# Antibody substitutions against the kringle domain of human factor VII-activating protease

Target kringle domain (residues unprefixed): DCYVGDGYSYRGKMNRTVNQHACLYWNSHLLLQENYNMFMEDAETHGIGEHNFCRNPDADEKPWCFIKVTNDKVKWEYCDVSAC

Starting Fv (heavy chain H:, light chain L:, each numbered sequentially): VH: QVQLVQSGAEVKKPGASVKVSCKASGYTFTDYYIHWVRQAPGQGLEWMGRINAHDGYTKYAPRLQDRVTMTRDTSTSTVYMELSSLRSEDTAVYYCARININDGTILYWGQGTTVTVSS VL: DVVMTQSPLSLPVTLGQPASISCKSSQSLDGLRAFFGFNWFQQRPGQSPRRLIYEISNRDSGVPDRFSGSGSGTDFTLKISRVEAEDVGVYYCMQKFQGLHTFGQGTRLEIK

Folding the sequences together gives this model.
């Protein structure tokens, strides 16, 4: 499981960060105030749906995901997936 | 210790091309993107693009994408930036850098390479 | 495209006094991914740029605590609590948006 380019087109099933934290589901209520979640415009085009797989909807350098820090606090991290 | 060491100054005529090198040492070269940023005399910084040292994947600033090419050589831990069809407004100091790291790690910049385009 | 506008462009400061540099984004910076993309840089005379602040308010390693960053929405500020001679240089804000980096035009800090 690897990504090409910057991972904008990555549609694999990696769901853990480089620090081994589990990714939040994109439909998690914790992400409702974020710009990237299942309810965003064109979510499907960016590979975002009812799952917790790493994605790259904002053209960053690598796939990433949100993680839960506390019941009310979220962060993001780069995912444990390598370039091809 | 991390270092980015760039090639020396260049003087070019309009219409020519320039290729600036950036040799990395002190870290695992293939683990990081290298960015290029330029600064015309008396002007601010302009981001030109980045290259993934692992596989050579690039992303360029839209204003420059038709004229800039970035490559790397993993055997020498070196990144290259080539800018073609030079114009006088391309006169600038060109920097390579590791700049997209948000863990408190110090960013590293090359010393800069002056490129002068004059007729 | 996002435009980053700094003010003032020239900032003469008496040694030991505070300084404040403003950066305004043409678009509101909302959410964690936008915060990630916002940085402050310092360029001393004759030197390569150096990052001071990442993610709006976090100091890079080795940056003195007299530097602080703050802001939200479209308005961001870099403050120096007591200017020292070594602080002379040009300060840039930068934002990453959709994989592209955009710098402000710079603020030149000088000792008067």
């Amino acid at each position: 499981d690897c990504y090409v380019g910057d991972g904008y087109s990555y549609r694999g099933k990696m769901n853990r960060t480089v620090n081994q934290h589990a990714c939040l589901y994109w439909n998690s209520h914790l992400l409702l105030q974020e710009n990237y979640n299942m309810f965003m415009e064109d979510a499907e085009t960016h590979g975002i749906g009812e799952h917790n797989f790493c994605r790259n909807p904002d053209a960053d350098e690598k796939p990433w995901c949100f993680i839960k820090v506390t019941n009310d606090k979220v962060k993001w991290e780069y995912c444990d997936v390598s370039a091809c | 210790q991390v270092q980015l060491v760039q090639s020396g100054a260049e003087v070019k005529k309009p219409g020519a091309s320039v290729k600036v090198s950036c040799k990395a040492s002190g870290y695992t070269f293939t683990d990081y993107y290298i960015h290029w940023v330029r600064q015309a005399p008396g002007q601010g910084l302009e981001w030109m693009g980045r290259i993934n040292a692992h596989d050579g994947y690039t992303k360029y600033a839209p204003r420059l994408q038709d004229r800039v090419t970035m490559t790397r050589d993993t055997s020498t831990s070196t990144v290259y930036m080539e800018l073609s069809s030079l114009r006088s407004e391309d006169t600038a100091v060109y920097y390579c850098a590791r700049i997209n790291i948000n863990d408190g790690t110090i960013l590293y910049w090359g010393q800069g390479t002056t490129v002068t385009v004059s007729s | 495209d996002v435009v980053m506008t700094q003010s003032p462009l020239s900032l003469p400061v008496t040694l030991g006094q505070p300084a404040s540099i403003s950066c305004k984004s043409s678009q509101s910076l909302d959410g964690l991914r936008a915060f990630f993309g916002f940085n402050w840089f310092q360029q001393r005379p004759g030197q390569s740029p150096r990052r001071l602040i990442y993610e709006i308010s976090n100091r890079d390693s080795g940056v003195p605590d007299r530097f602080s960053g703050s802001g939200s929405g479209t308005d961001f500020t870099l403050k120096i609590s007591r200017v020292e001679a070594e602080d002379v240089g040009v300060y840039y804000c930068m934002q990453k948006f959709q994989g592209l980096h955009t710098f402000g035009q710079g603020t030149r800090l000088e000792i008067k």

All structures and binding outcomes here come from computation, and none has been measured.

## The first CDR loops

Variant 1 is H:Y33R + L:G31H + L:R33W + L:G99N. Beforehand, H:Y33 and L:G99 hydrogen-bond to the backbones of E61 and D58, respectively, and L:G31 grazes E34. L:R33 lies against Y36, W64 and W76 and forms salt bridges with D58 and D60. With these substitutions, the complex is predicted to be far less stable. No reliable pose emerges, so contacts cannot explain the loss.

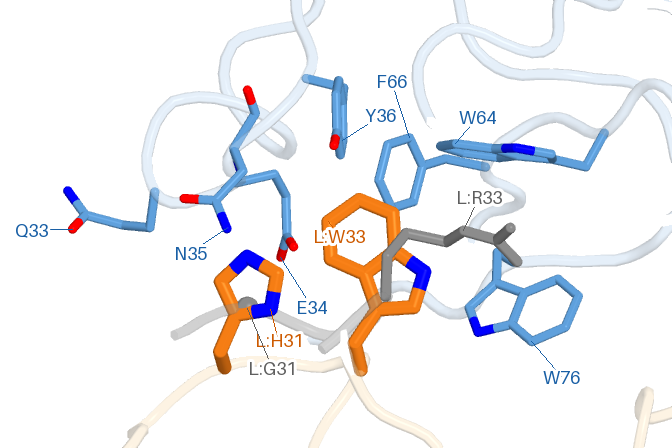
L:R33W and L:G31H near E34, W64 and W76, with old side chains gray, new ones orange and target residues blue. In every panel, a dashed line is a polar contact in that particular model; some don't hold up in repeat predictions, and the text doesn't count them.

Variant 2, L:L32F + L:R33F, replaces that arginine and the leucine resting on E34, F66, V74 and K75. Against the starting design, it likely loses heavily on binding. The pose is again uncertain, though two adjacent rings may crowd this site.

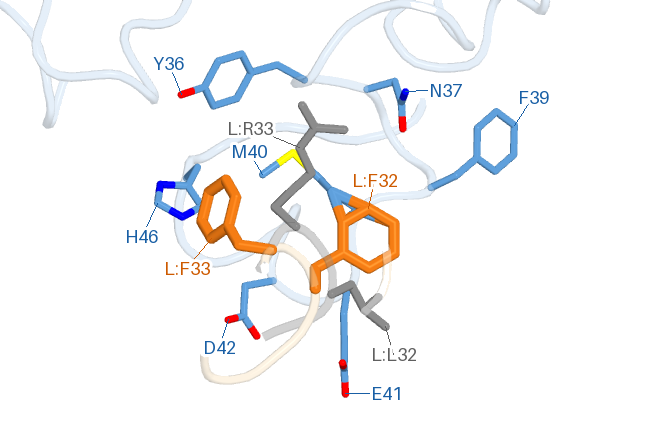
L:L32F and L:R33F near Y36, F39 and M40, with the old binder overlaid on the new pose.

Variant 3, L:L32N + L:R33F + L:L100R, changes the same pair and a leucine with no lasting contact. Modeled binding appears about unchanged. The binder shifts: L:F33 meets Y36, D58, W64 and F66, while L:N32 brushes N35. A smaller neighbor may let the ring settle and offset the lost salt bridges. The starting Fv remains the working design.

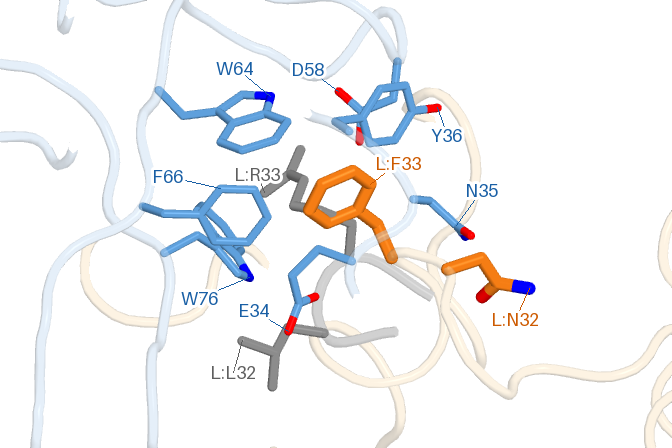
L:R33F and L:L32N near N35, Y36, W64 and F66.

Variant 4 is H:Y33F + H:Y57F. The first tyrosine lies on E61 and bonds to its backbone, and the second covers G5 and D6. Predicted affinity improves, and this becomes the working design. Both rings keep their packing, H:F33 also reaches D6, and H:N52 and H:D55 gain hydrogen bonds to the G5 backbone, although H:N100 releases D60 and E61. Removing the hydroxyls may seat the heavy chain better, but neither substitution is tested alone.

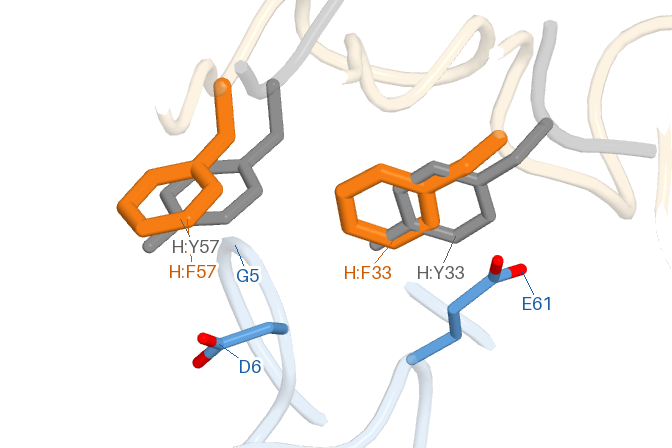
H:Y33F and H:Y57F beside G5, D6 and E61.

Variant 5, L:L32I + L:I56V, alters the leucine on F66 and V74 and a residue with no steady contact. Expected binding is about the same, and neither is kept. L:I32 touches the same residues as leucine, which probably explains the tie.

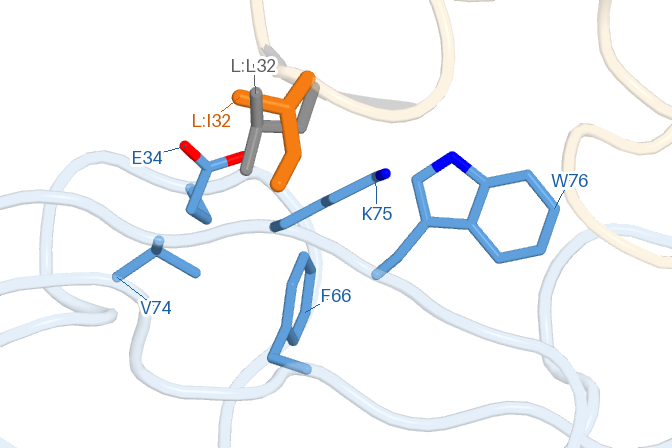
L:L32I beside E34, F66 and V74.

## Around E61, D58 and W76

Variant 6 is H:F33N + L:Q98A. H:F33 rests on D6 and E61, while L:Q98 hydrogen-bonds to Y36 and touches D58. Given both changes, the computed complex is less stable. H:N33 bonds to E61 but leaves D6, and L:A98 only skims D58. The new bond apparently cannot repay what the shorter side chains give up.

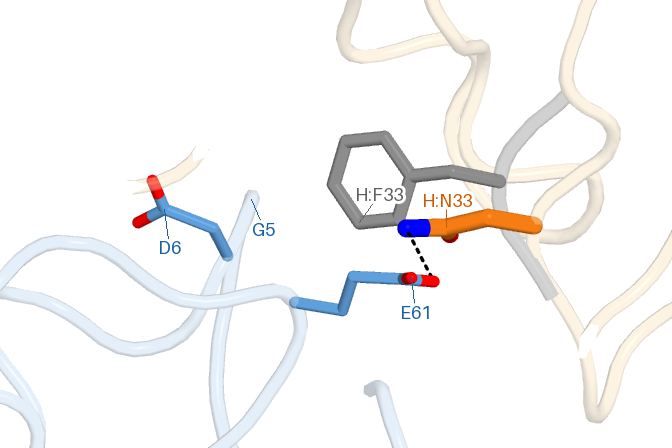
H:F33N beside G5, D6 and E61.

Variant 7 is H:L107A + L:L32I + L:H101Y. Only L:L32, on the F66 and V74 patch, starts with steady contacts. The variant likely wins slightly on binding and becomes the working design. L:I32 adds W76, and L:Y101 grazes E61. Since L:L32I also appears in the tie of variant 5, the gain may depend on its companions.

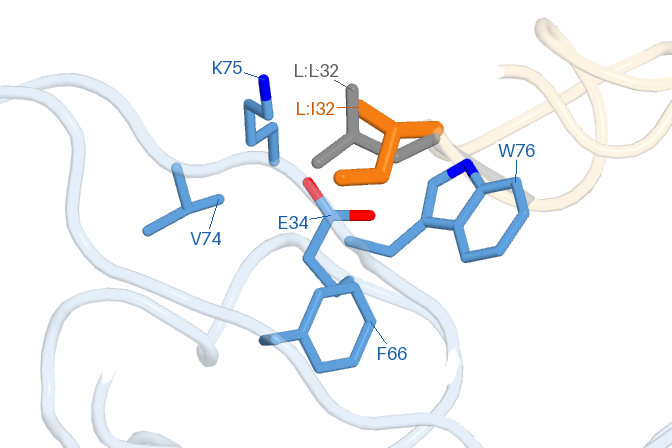
L:L32I beside F66, V74 and W76.

Variant 8 is H:N100D + L:F36L + L:F97L + L:L100R. Of these, only L:F36 steadily touches the target, at W76. In the model, the set slightly enhances binding, and all four are carried forward. L:L36 scarcely reaches K75 and W76, but salt bridges form from L:E55 to K75 and H:R50 to D6, and H:I101 meets K62. The benefit therefore seems indirect.

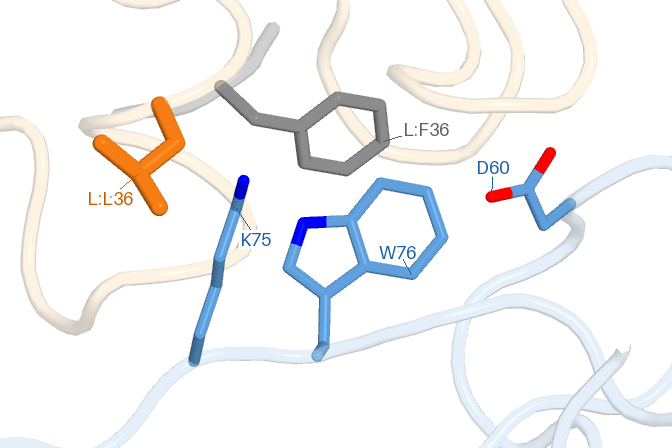
L:F36L near D60, K75 and W76.

Variant 9 is H:N52Q + L:I32K + L:R33W. H:N52 bonds to the G5 backbone, L:I32 covers the F66 patch, and L:R33 pairs with D58 and D60. Predicted affinity declines sharply. H:Q52 loses the backbone bond, and L:K32 leaves F66, K75 and W76. L:W33 retains aromatic contacts and hydrogen-bonds to D58, but cannot form salt bridges. A site combining rings and acids plausibly prefers arginine, whose flat, charged tip suits both.

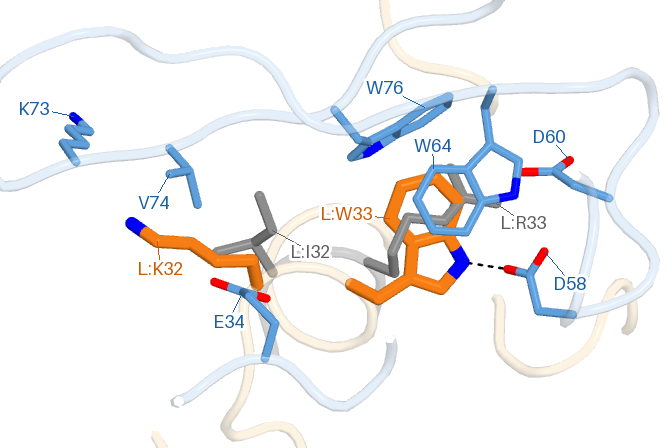
L:R33W and L:I32K near E34, D58, D60 and W64.

Variant 10, L:I32D + L:Q98N, replaces the isoleucine on the F66 patch and the glutamine bonded to Y36. Computed binding is about the same, and the working design stays. L:D32 keeps the backbone bond to E34 despite their like charges, while L:N98 makes only glancing contacts. These sparser contacts do not explain the tie.

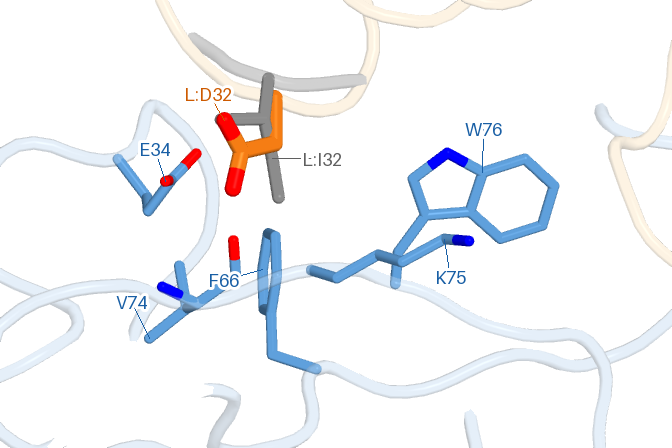
L:I32D near E34, F66 and V74.

## The light-chain loops and the heavy-chain rim

Variant 11 is H:H54D + H:G104V + L:Q98L. H:H54 lies on A83 and C84, bonding to the latter's backbone; H:G104 skims W76 and Y78; L:Q98 bonds to Y36. With this set, the complex is expected to be much less stable. H:V104 gains packing, but H:D54 nearly lets go and L:L98 retains only D58. The lost hydrogen bonds may outweigh the added nonpolar contact.

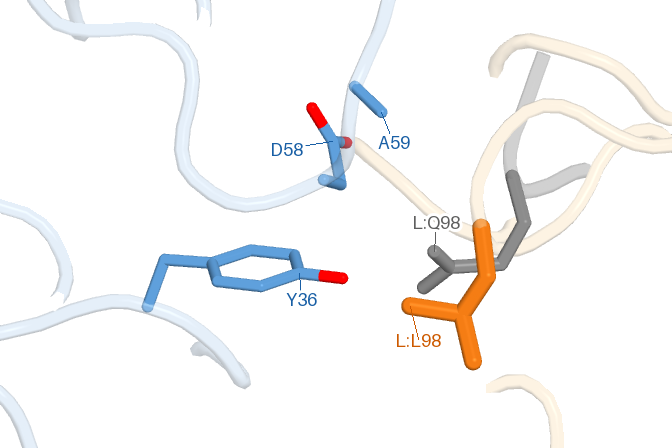
L:Q98L near Y36, D58 and A59.

Variant 12 is H:D100N + H:A107L + L:I32V + L:F35L. Only L:I32, on the F66 patch, has lasting contacts. Against the working design, it likely ties on binding and is not adopted. L:V32 keeps every partner except W76, suggesting that a smaller branched side chain suffices.

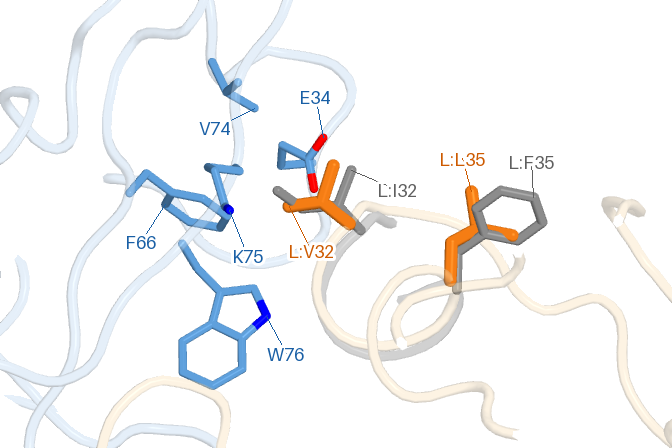
L:I32V and L:F35L with E34, F66, V74 and W76.

Variant 13 is H:F33E + L:D30Q + L:Q98M + L:G99Y. H:F33 covers D6 and E61, the L:D30 backbone bonds to N35, L:Q98 bonds to Y36, and L:G99 brushes D58 and A59. As modeled, the combination greatly impairs binding. The pose moves, bringing L:M98 onto M40 and H46 and L:Y99 onto Y8, while H:H35 loses its bond to E61. Repulsion between H:E33 and D6 and the bulk replacing glycine may both contribute.

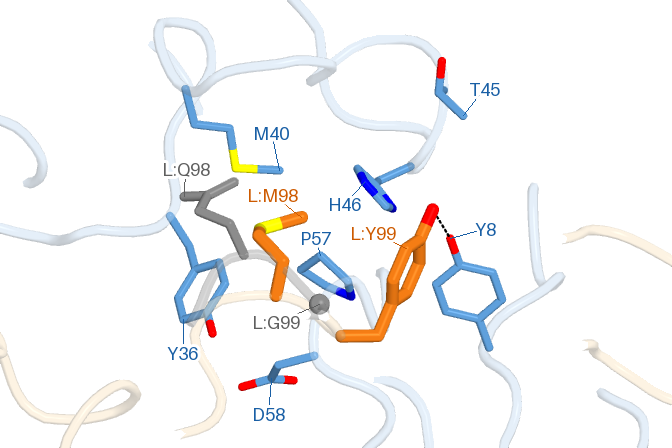
L:Q98M and L:G99Y near Y8, Y36 and H46, with the old binder overlaid on the new pose.

Variant 14 is H:H54D + H:D55L + L:D30V + L:K96M. The first three originally bond to C84, G5 and N35, respectively, and L:K96 pairs with D60 and bonds to Y78. Computed affinity falls steeply. With no dependable pose, the loss of several polar anchors is only a possible cause.

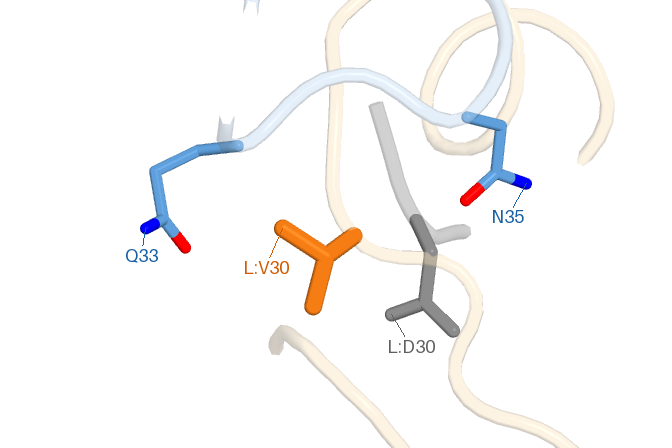
L:D30V near Q33 and N35.

Variant 15 is H:F33Y + H:N102D + L:I32F. H:F33 touches D6 and E61, H:N102 grazes N19, and L:I32 sits on the F66 patch. Predicted binding is far weaker. L:F32 moves to N35 and Y36. H:Y33 regains its E61 backbone bond, while H:N52 and H:D55 lose G5, reversing changes seen in variant 4. Both chains seem less well seated.

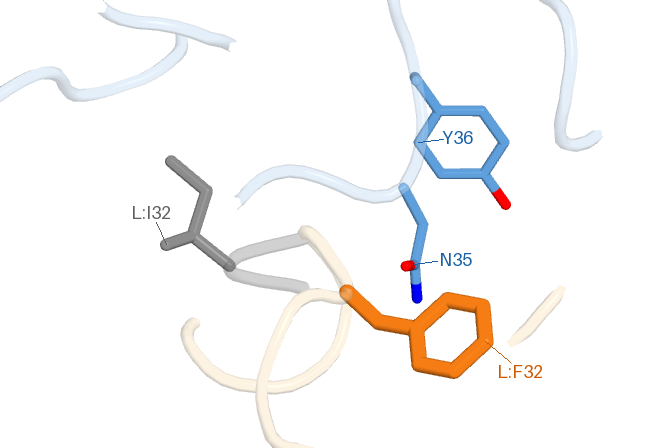
L:I32F near N35 and Y36, with the old binder overlaid on the new pose.

## The K75 and W76 edge

Variant 16 is H:F57S + L:L36F + L:Q98Y. H:F57 covers G5 and D6, L:L36 skims K75 and W76, and L:Q98 contacts Y36 and D58. Once these change, the modeled complex is less stable. L:F36 packs more fully and L:Y98 keeps both partners, but H:S57 has no steady contact and H:R50 loses its D6 salt bridge. The cost may thus lie on the heavy-chain side.

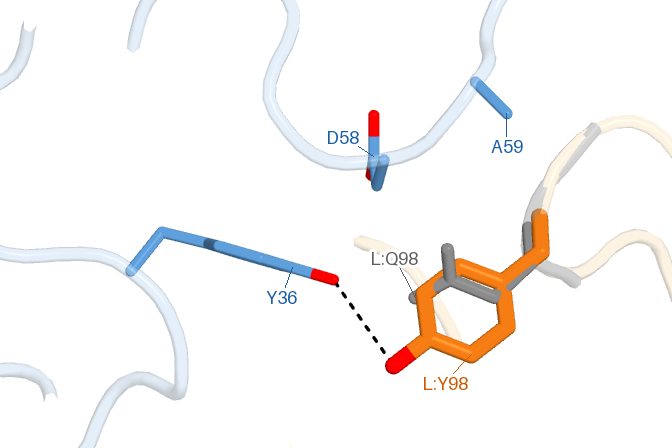
L:Q98Y beside Y36, D58 and A59.

Variant 17 is H:D100N + H:A107L + L:L36E + L:I56V. Only L:L36 reaches the target, lightly, at K75 and W76. Against the working design, it likely loses on binding. L:E36 hydrogen-bonds to W76, but H:I99 leaves E61 and Y78. The other three substitutions each occur in ties, so suspicion falls on the glutamate, whose charge may be costly to shield from water.

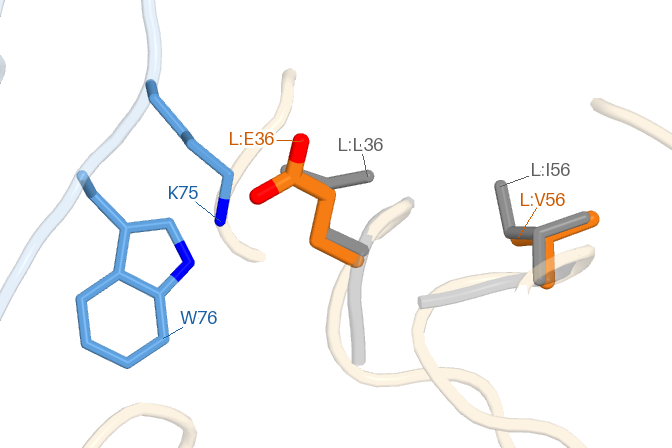
L:L36E and L:I56V with K75 and W76.

## The whole interface

The best design is variant 8, predicted to bind far better than the start. It carries H:Y33F + H:Y57F + H:N100D + H:L107A + L:L32I + L:F36L + L:F97L + L:L100R + L:H101Y.

Final Fv: VH: QVQLVQSGAEVKKPGASVKVSCKASGYTFTDYFIHWVRQAPGQGLEWMGRINAHDGFTKYAPRLQDRVTMTRDTSTSTVYMELSSLRSEDTAVYYCARIDINDGTIAYWGQGTTVTVSS VL: DVVMTQSPLSLPVTLGQPASISCKSSQSLDGIRAFLGFNWFQQRPGQSPRRLIYEISNRDSGVPDRFSGSGSGTDFTLKISRVEAEDVGVYYCMQKLQGRYTFGQGTRLEIK

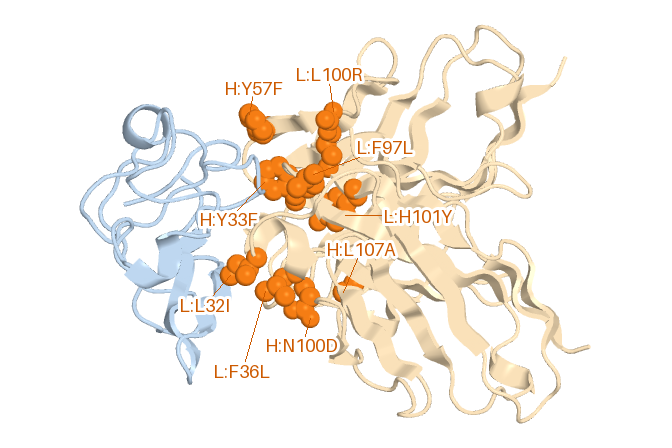
The final complex, with the target pale blue, the binder pale orange and side chains that differ from the start as orange spheres.

The predictions favor positive charge facing the target's acids: L:R33 at D58 and D60 among the aromatic rings, L:K96 at D60, and H:R50 at D6. They favor the plain rings of H:F33 and H:F57 over G5, D6 and E61. Hydrogen bonds surround these contacts, from H:H35 to E61, H:N52 and H:D55 to G5, H:H54 to C84, and L:Q98 to Y36. At L:32, compactness seems to matter more than polarity: isoleucine is retained, but valine, asparagine and aspartate all occur in ties.

The predictions disfavor variants with phenylalanine or lysine at L:32, tryptophan at L:33, nonpolar residues at L:98, serine at H:57, or acids at H:33, H:54 or L:36. Because every variant combines substitutions, each of these preferences remains an inference.